# Redesigning a minibinder against a bacterial ferredoxin family protein

The target is a ferredoxin family protein from bacteria.

Target sequence: MTARKVPRERIPWHPSVEIAKCTGCRVCYEFCQHGVYEWDETAGRPVVARPLNCLVGCSGCQPRCPAGAVSFPDVAEIAALIREIRRELTEGDQAANSRPNRRA

Starting binder sequence: GPPSSEEDAEEAAKMIRHIISMFTELMIKDINEAIKNGGSKKTIKKVNKKIKKLTKQMKKNIKLIIEYYAQ

Computed backbone of the complex, before any changes:
């Protein structure tokens, strides 16, 4: 029995930027190599434009923010979500392979 | 089709190396700044506290990568 890989779009792992704390230093935007951020020149602040480009388990931009404005979800909660989705996918595969009308 | 377990392990290893690199680069930067500032007891204590926090976060992120890529 093989576990299916959880689709990236079902995992809400990406940065959030608290604008009230943001100083407009551009560090997060310039550090990220995955195109997660765009820079809003008018507002002088980052936009999380492509949250799904963030690699699951990457949070390198967070400790680099001097204002502490960048946050990520709780790791344990995301890990539990991944396990739950994987369980759901595995059960779906088993149900699809079972005989119809197999009930007590 | 879906990647094999060997392909998943290779991708996870690449991600883990990436995460270790990003955190250790920041730790090295903090250490170098402490050296430039003369390495006082207060400076060393602050750097050690930062490194401890970074290490803890790096370990959490590695566990998440393992969970996402492992079976």

All structures here are models, and the changes in binding estimated from them have not been tested by experiment.

## Variant 1: Y69P

Y69, near the end of the binder's second helix, rests against target K5 and is replaced by proline. Computed binding stays about level, so the starting design remains the baseline. P69 makes no lasting contact, and binder Y68 loses a backbone hydrogen bond to target R86. New hydrogen bonds, from binder Q57 to target S59 and Q62 and from binder A70 to target K5, may compensate.

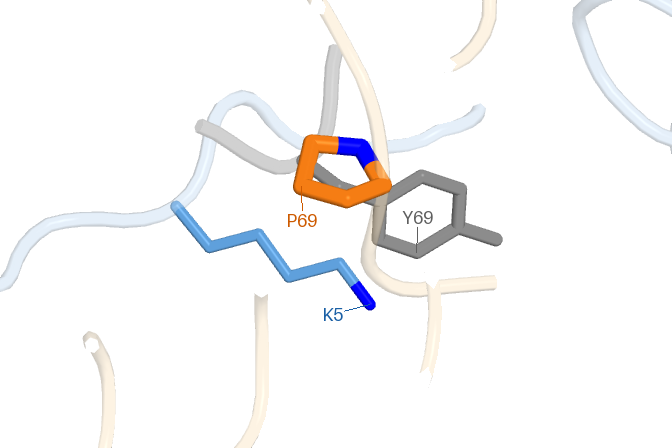
Y69P beside target K5, with the old side chain in gray, the new one in orange and the target in blue. These views use one predicted model apiece and draw its polar contacts as dashes; the text goes by what most predictions agree on, which may be fewer bonds.

## Variant 2: I19N/Y69I

I19, in the binder's first helix, lies against target C58 and becomes asparagine, while Y69, on target K5, becomes isoleucine. Predicted affinity rises, and the pair enters the baseline. N19 only grazes target G57, and I69 hardly reaches K5. Elsewhere, binder P3 meets target T2, while binder M15 and I65 come away from target L55 and G57, respectively. These contacts do not explain the gain, and neither replacement can be credited alone.

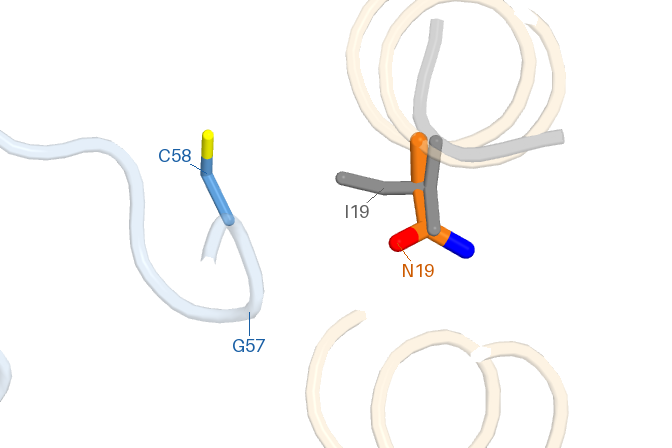
I19N with target G57 and C58.

## Variant 3: L64W/Y68E

Both replacements fall in the second helix. Binder L64 sits in a pocket of target W13, V56, V75, I78 and A79, and binder Y68 covers target I11, V56 and I82, with a backbone hydrogen bond to R86. Computed binding goes down sharply, and the baseline is kept. The variant cannot be placed reliably on the target, so its contacts are unknown. Tryptophan may crowd the pocket, and glutamate would put a charge on a nonpolar patch.

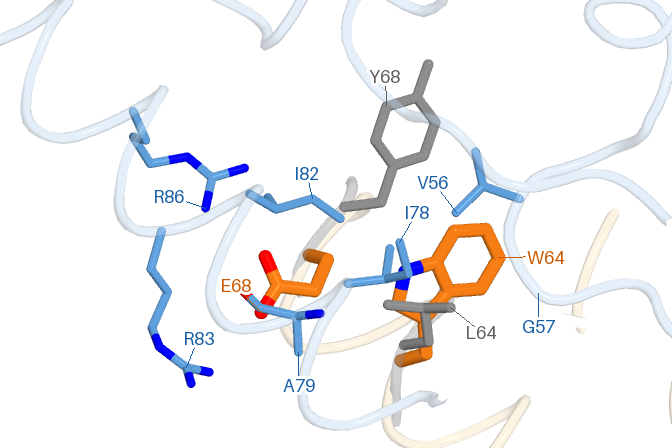
L64W/Y68E laid onto the baseline's pose, with target V56, I78, A79, I82 and R86.

## Variant 4: E11R/M22E

In the first helix, binder E11 forms a salt bridge with target K5, and binder M22 lies across target F31, C58 and G60, with a backbone hydrogen bond to R64. Replacing them with arginine and glutamate leaves predicted affinity essentially unchanged, and neither is retained. R11 now puts like charges together at K5. E22 loses C58 but keeps the other partners and adds a hydrogen bond to the G60 backbone, which might offset the lost salt bridge.

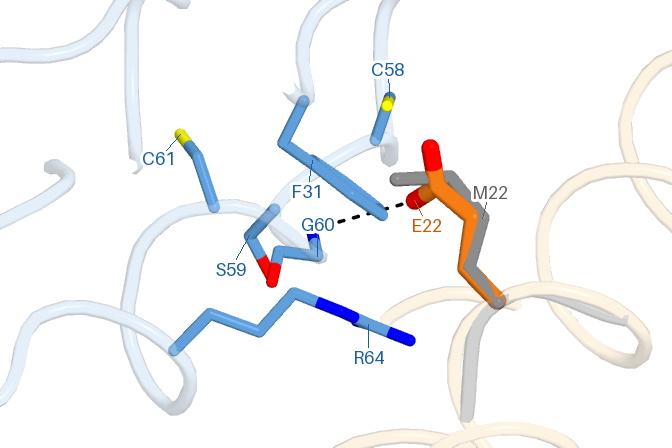
M22E among target F31, C58, G60 and R64.

## Variant 5: F23M/K50R

Binder F23, in the first helix, only brushes target S59 and P63, and K50, in the second, has no stable partner. With methionine and arginine in their places, the modelled interaction gets stronger, and this becomes the baseline. M23 settles against target P63, R50 donates a hydrogen bond to that proline's backbone, and binder Q57 gains one to the backbone of target S59. Binder P3 leaves target T2. A flexible methionine plausibly fits the proline ring better than phenylalanine, though this variant does not separate the two replacements.

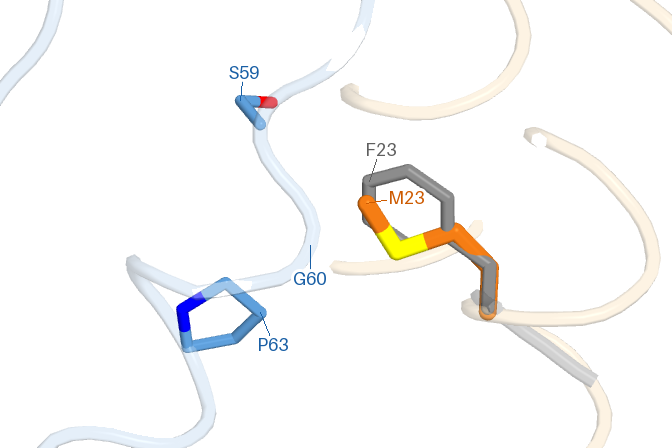
F23M near target S59, G60 and P63.

## Variant 6: S5E

S5, at the start of the binder's first helix, makes no consistent contact with the target and becomes glutamate. The variant performs much like the baseline in silico and is set aside. E5 also finds no partner, probably because it lies outside the interface. The only added contact is far away, between binder L64 and target G57.

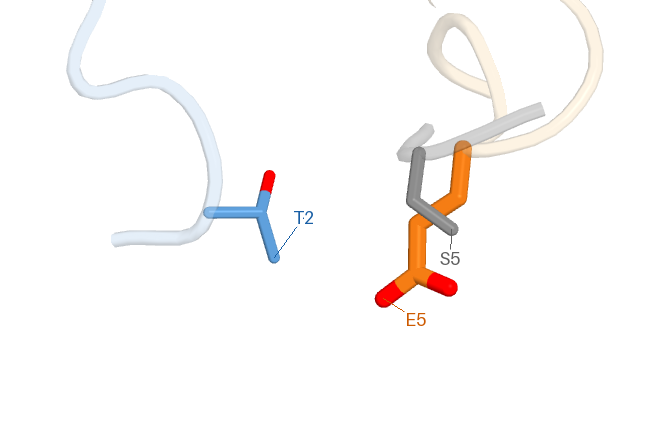
S5E shown with target T2.

## Variant 7: L64V

Valine replaces binder L64 in the pocket of target W13, V56, V75, I78 and A79. This is predicted to diminish binding, so leucine stays. Of those residues V64 reaches only I78, and binder Y68 slips off target I82. Binder Q57 also loses its bond to the backbone of target S59, although binder H18 picks up target L55. Valine is hydrophobic but apparently too short to fill the pocket.

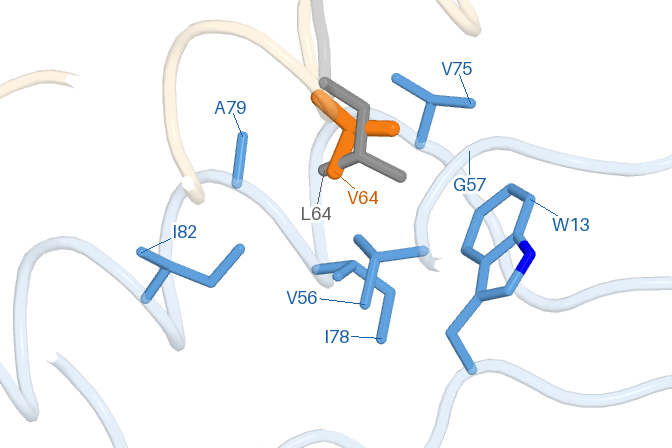
L64V surrounded by target W13, V56, V75, I78 and A79.

## Variant 8: H18L

Binder H18, in the first helix, hydrogen-bonds to target H34 and is replaced by leucine. Computed binding hardly moves, and the baseline stands. L18 cannot make that bond and only skims target H34 and L55. Binder M22 loses target G60, while binder L64 gains target G57. The histidine bond seems to be worth little, as is common when water can satisfy the same groups.

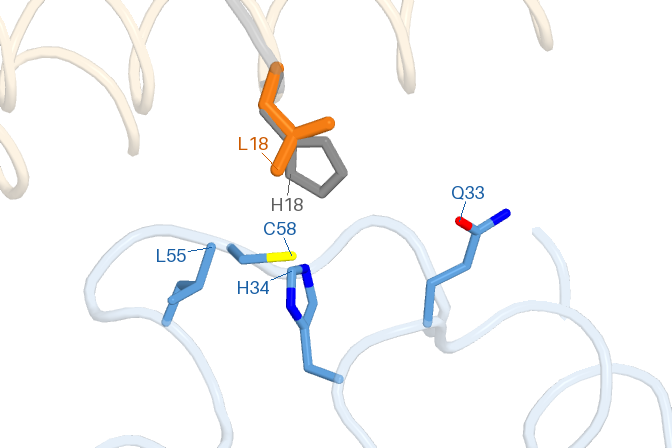
H18L with target Q33, H34, L55 and C58.

## Variant 9: D8M/V47L

Binder D8 in the first helix becomes methionine, and V47 in the second becomes leucine. Neither original residue holds a steady contact in the baseline. The modelled interaction is about as strong as before, and the pair is not carried forward. M8 reaches target A3, while L47 still has no partner. A small contact so near the target's N terminus presumably adds little.

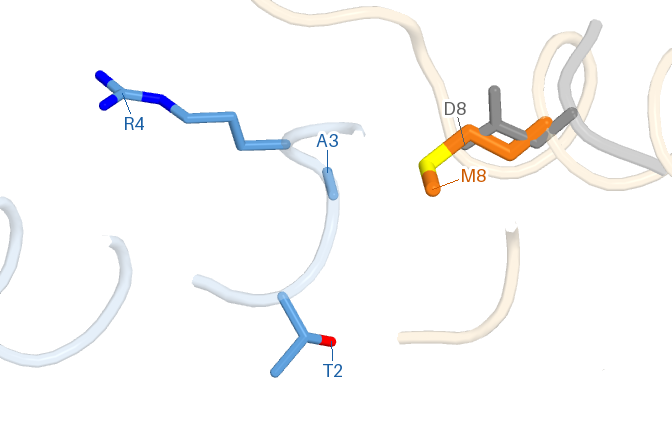
D8M alongside target T2, A3 and R4.

## Variant 10: D8N/L26F

The unengaged binder D8 now becomes asparagine, and L26, which leans on target P63 and R64 from the first helix, becomes phenylalanine. Predicted affinity falls, leaving the baseline in place. N8 stays free, and F26 touches the same residues as leucine did. Around it, however, binder M23 loses target P63, binder E25 loses a salt bridge to target R64, and binder Q57 loses its bond to the target S59 backbone. The larger ring may displace its neighbours, though an effect of D8N cannot be excluded.

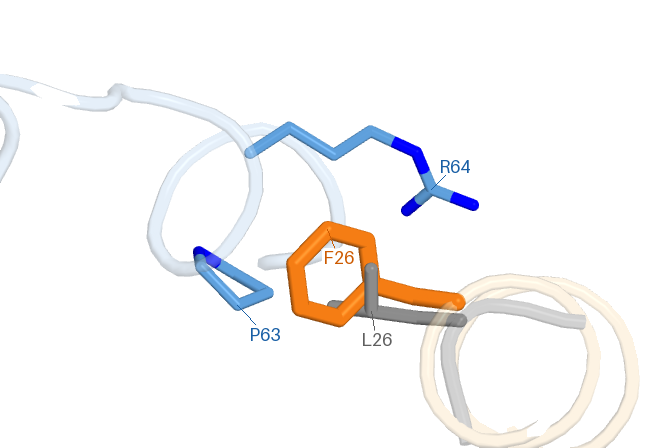
L26F next to target P63 and R64.

## Variant 11: R50Q/E67Q

Two charged residues of the binder's second helix become glutamine. R50 bonds to the backbone of target P63, while E67 lies against target A79, I82 and R83 and forms salt bridges with R83 and R86. The variant underperforms in silico and is dropped. Q50 has no steady contact, and Q67 keeps only A79 and a backbone hydrogen bond to R86. Binder N19 gains a bond to the backbone of target G57, apparently too little to cover the loss of arginine's reach and glutamate's charge.

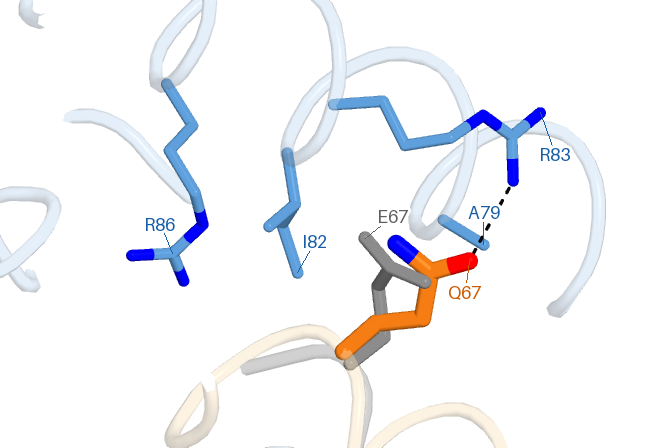
E67Q facing target A79, I82, R83 and R86.

## Variant 12: M15Q

Binder M15, in the first helix, touches target V56 in the baseline and becomes glutamine. The replacement is predicted to boost binding and joins the baseline. Q15 lies against target L55 instead. Binder L64 adds target G57, and binder Y68 now contacts target V6 and hydrogen-bonds to its backbone, giving up the backbone bond to target R86. The salt bridge from binder E25 to target R64 also goes. The benefit may be indirect, with methionine's departure from V56 letting the second helix seat better.

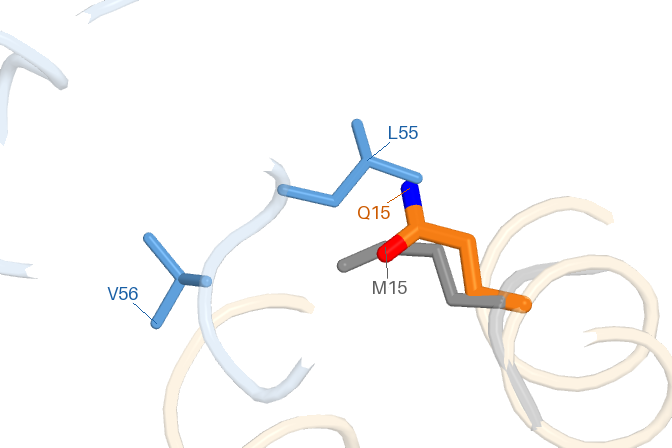
M15Q beside target L55 and V56.

## Variant 13: L64F

Binder L64, now enclosed by target W13, V56, G57, V75, I78 and A79, is replaced by phenylalanine. The modelled interaction gets much weaker, and the baseline keeps leucine. F64 retains all those partners and adds I82, and some polar contacts return elsewhere. Yet binder Q15, K60 and I65 lose their hold on target L55, V75 and G57, respectively. The ring probably wedges the surfaces apart. Taken with the valine result, this suggests a pocket sized for leucine.

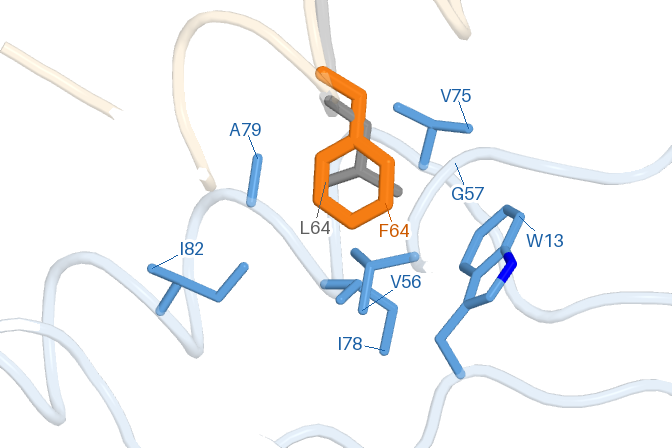
L64F among target W13, V56, G57, V75, I78, A79 and I82.

## Variant 14: R50L

Leucine replaces binder R50, the hydrogen-bond donor to the backbone of target P63. Computed binding goes down, so arginine is kept. L50 makes no lasting contact, and binder Q15 loses target L55. Since R50 is changed alone here, this is the clearest evidence that it contributes. Lysine, glutamine and leucine all fail to hold the bond, which suggests that it takes arginine's length and guanidinium group.

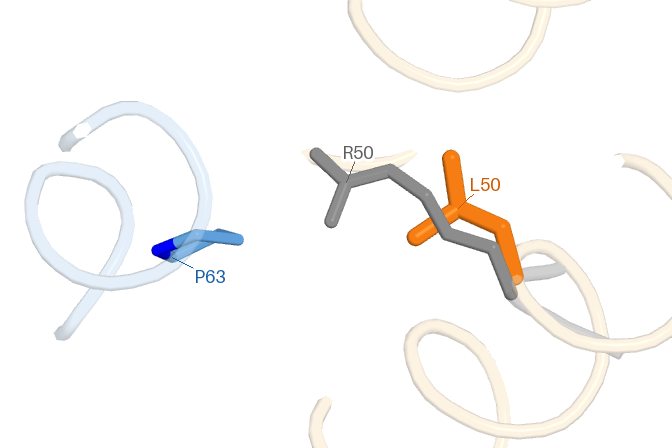
R50L with target P63.

## Variant 15: E25Y/Q57R

Binder E25, in the first helix, is now only in glancing contact with target R64 and becomes tyrosine. Binder Q57, in the second, hydrogen-bonds to target Q62 and to both the side chain and backbone of S59, and becomes arginine. Predicted affinity falls steeply, and neither replacement is adopted. Y25 remains marginal, while R57 holds Q62 but loses S59. Binder M22 also loses its backbone bond to target R64, and binder M23 leaves target P63. Disruption around S59 is a likely cause, although Q57R is not tested alone.

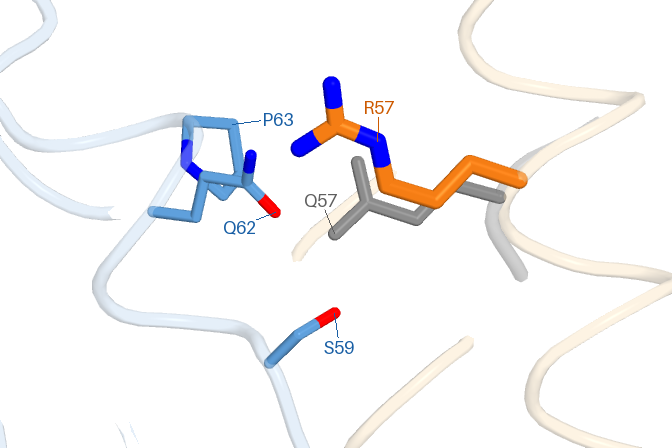
Q57R near target S59, Q62 and P63.

## Variant 16: L64P/E67A

Proline replaces binder L64 in the hydrophobic pocket, and alanine replaces binder E67, the salt-bridge partner of target R83 and R86. The variant underperforms by a wide margin in silico, and the baseline holds. No trustworthy bound arrangement emerges, so the explanation rests on chemistry. Proline would be expected to distort the second helix and underfill the pocket, and alanine has no charge to offer the arginines.

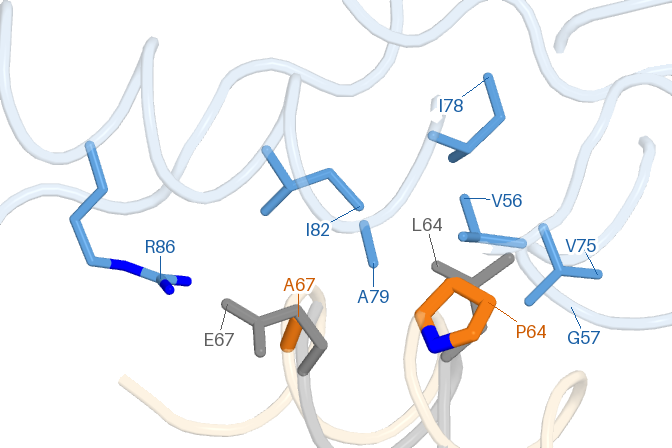
L64P/E67A with target V56, V75, I78, A79, I82 and R86.

## The resulting design

The best design is variant 12, which carries M15Q/I19N/F23M/K50R/Y69I. Its predicted affinity is far above that of the starting binder, and its interface is modelled with confidence.

Final binder sequence: GPPSSEEDAEEAAKQIRHNISMMTELMIKDINEAIKNGGSKKTIKKVNKRIKKLTKQMKKNIKLIIEYIAQ

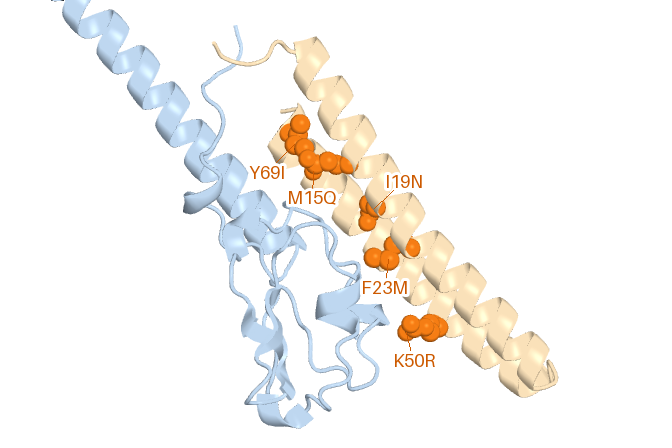
The whole final complex, with the target in pale blue, the binder in pale orange and the side chains that differ from the start as orange spheres.

## What this target wants from a binder

The predictions favor leucine at binder position 64, in the pocket of target W13, V56, V75, I78 and A79. Both the smaller valine and the larger phenylalanine lower computed binding, as do pairs containing tryptophan or proline. Nearby, the favored design keeps an acidic E67 against target R83 and R86, and an aromatic Y68 over target V6, I11, V56 and I82, though neither is varied alone.

Along the target loop from G57 to P63, the models favor well-placed hydrogen bonds: binder R50 to the P63 backbone, binder Q57 to S59 and Q62, and binder N61, never varied, to G57 and S59. Nonaromatic hydrophobic side chains at binder positions 23, 26 and 54 surround target P63, and glutamine is preferred to methionine at binder position 15.

Binder positions 5, 18 and 69 tolerate the single replacements tried, and E11R/M22E and D8M/V47L are neutral as pairs. The predictions argue against resizing binder L64, removing R50 and, on the evidence of paired replacements, adding bulk at binder positions 26 and 57, putting a charge at 68 or taking one away at 67.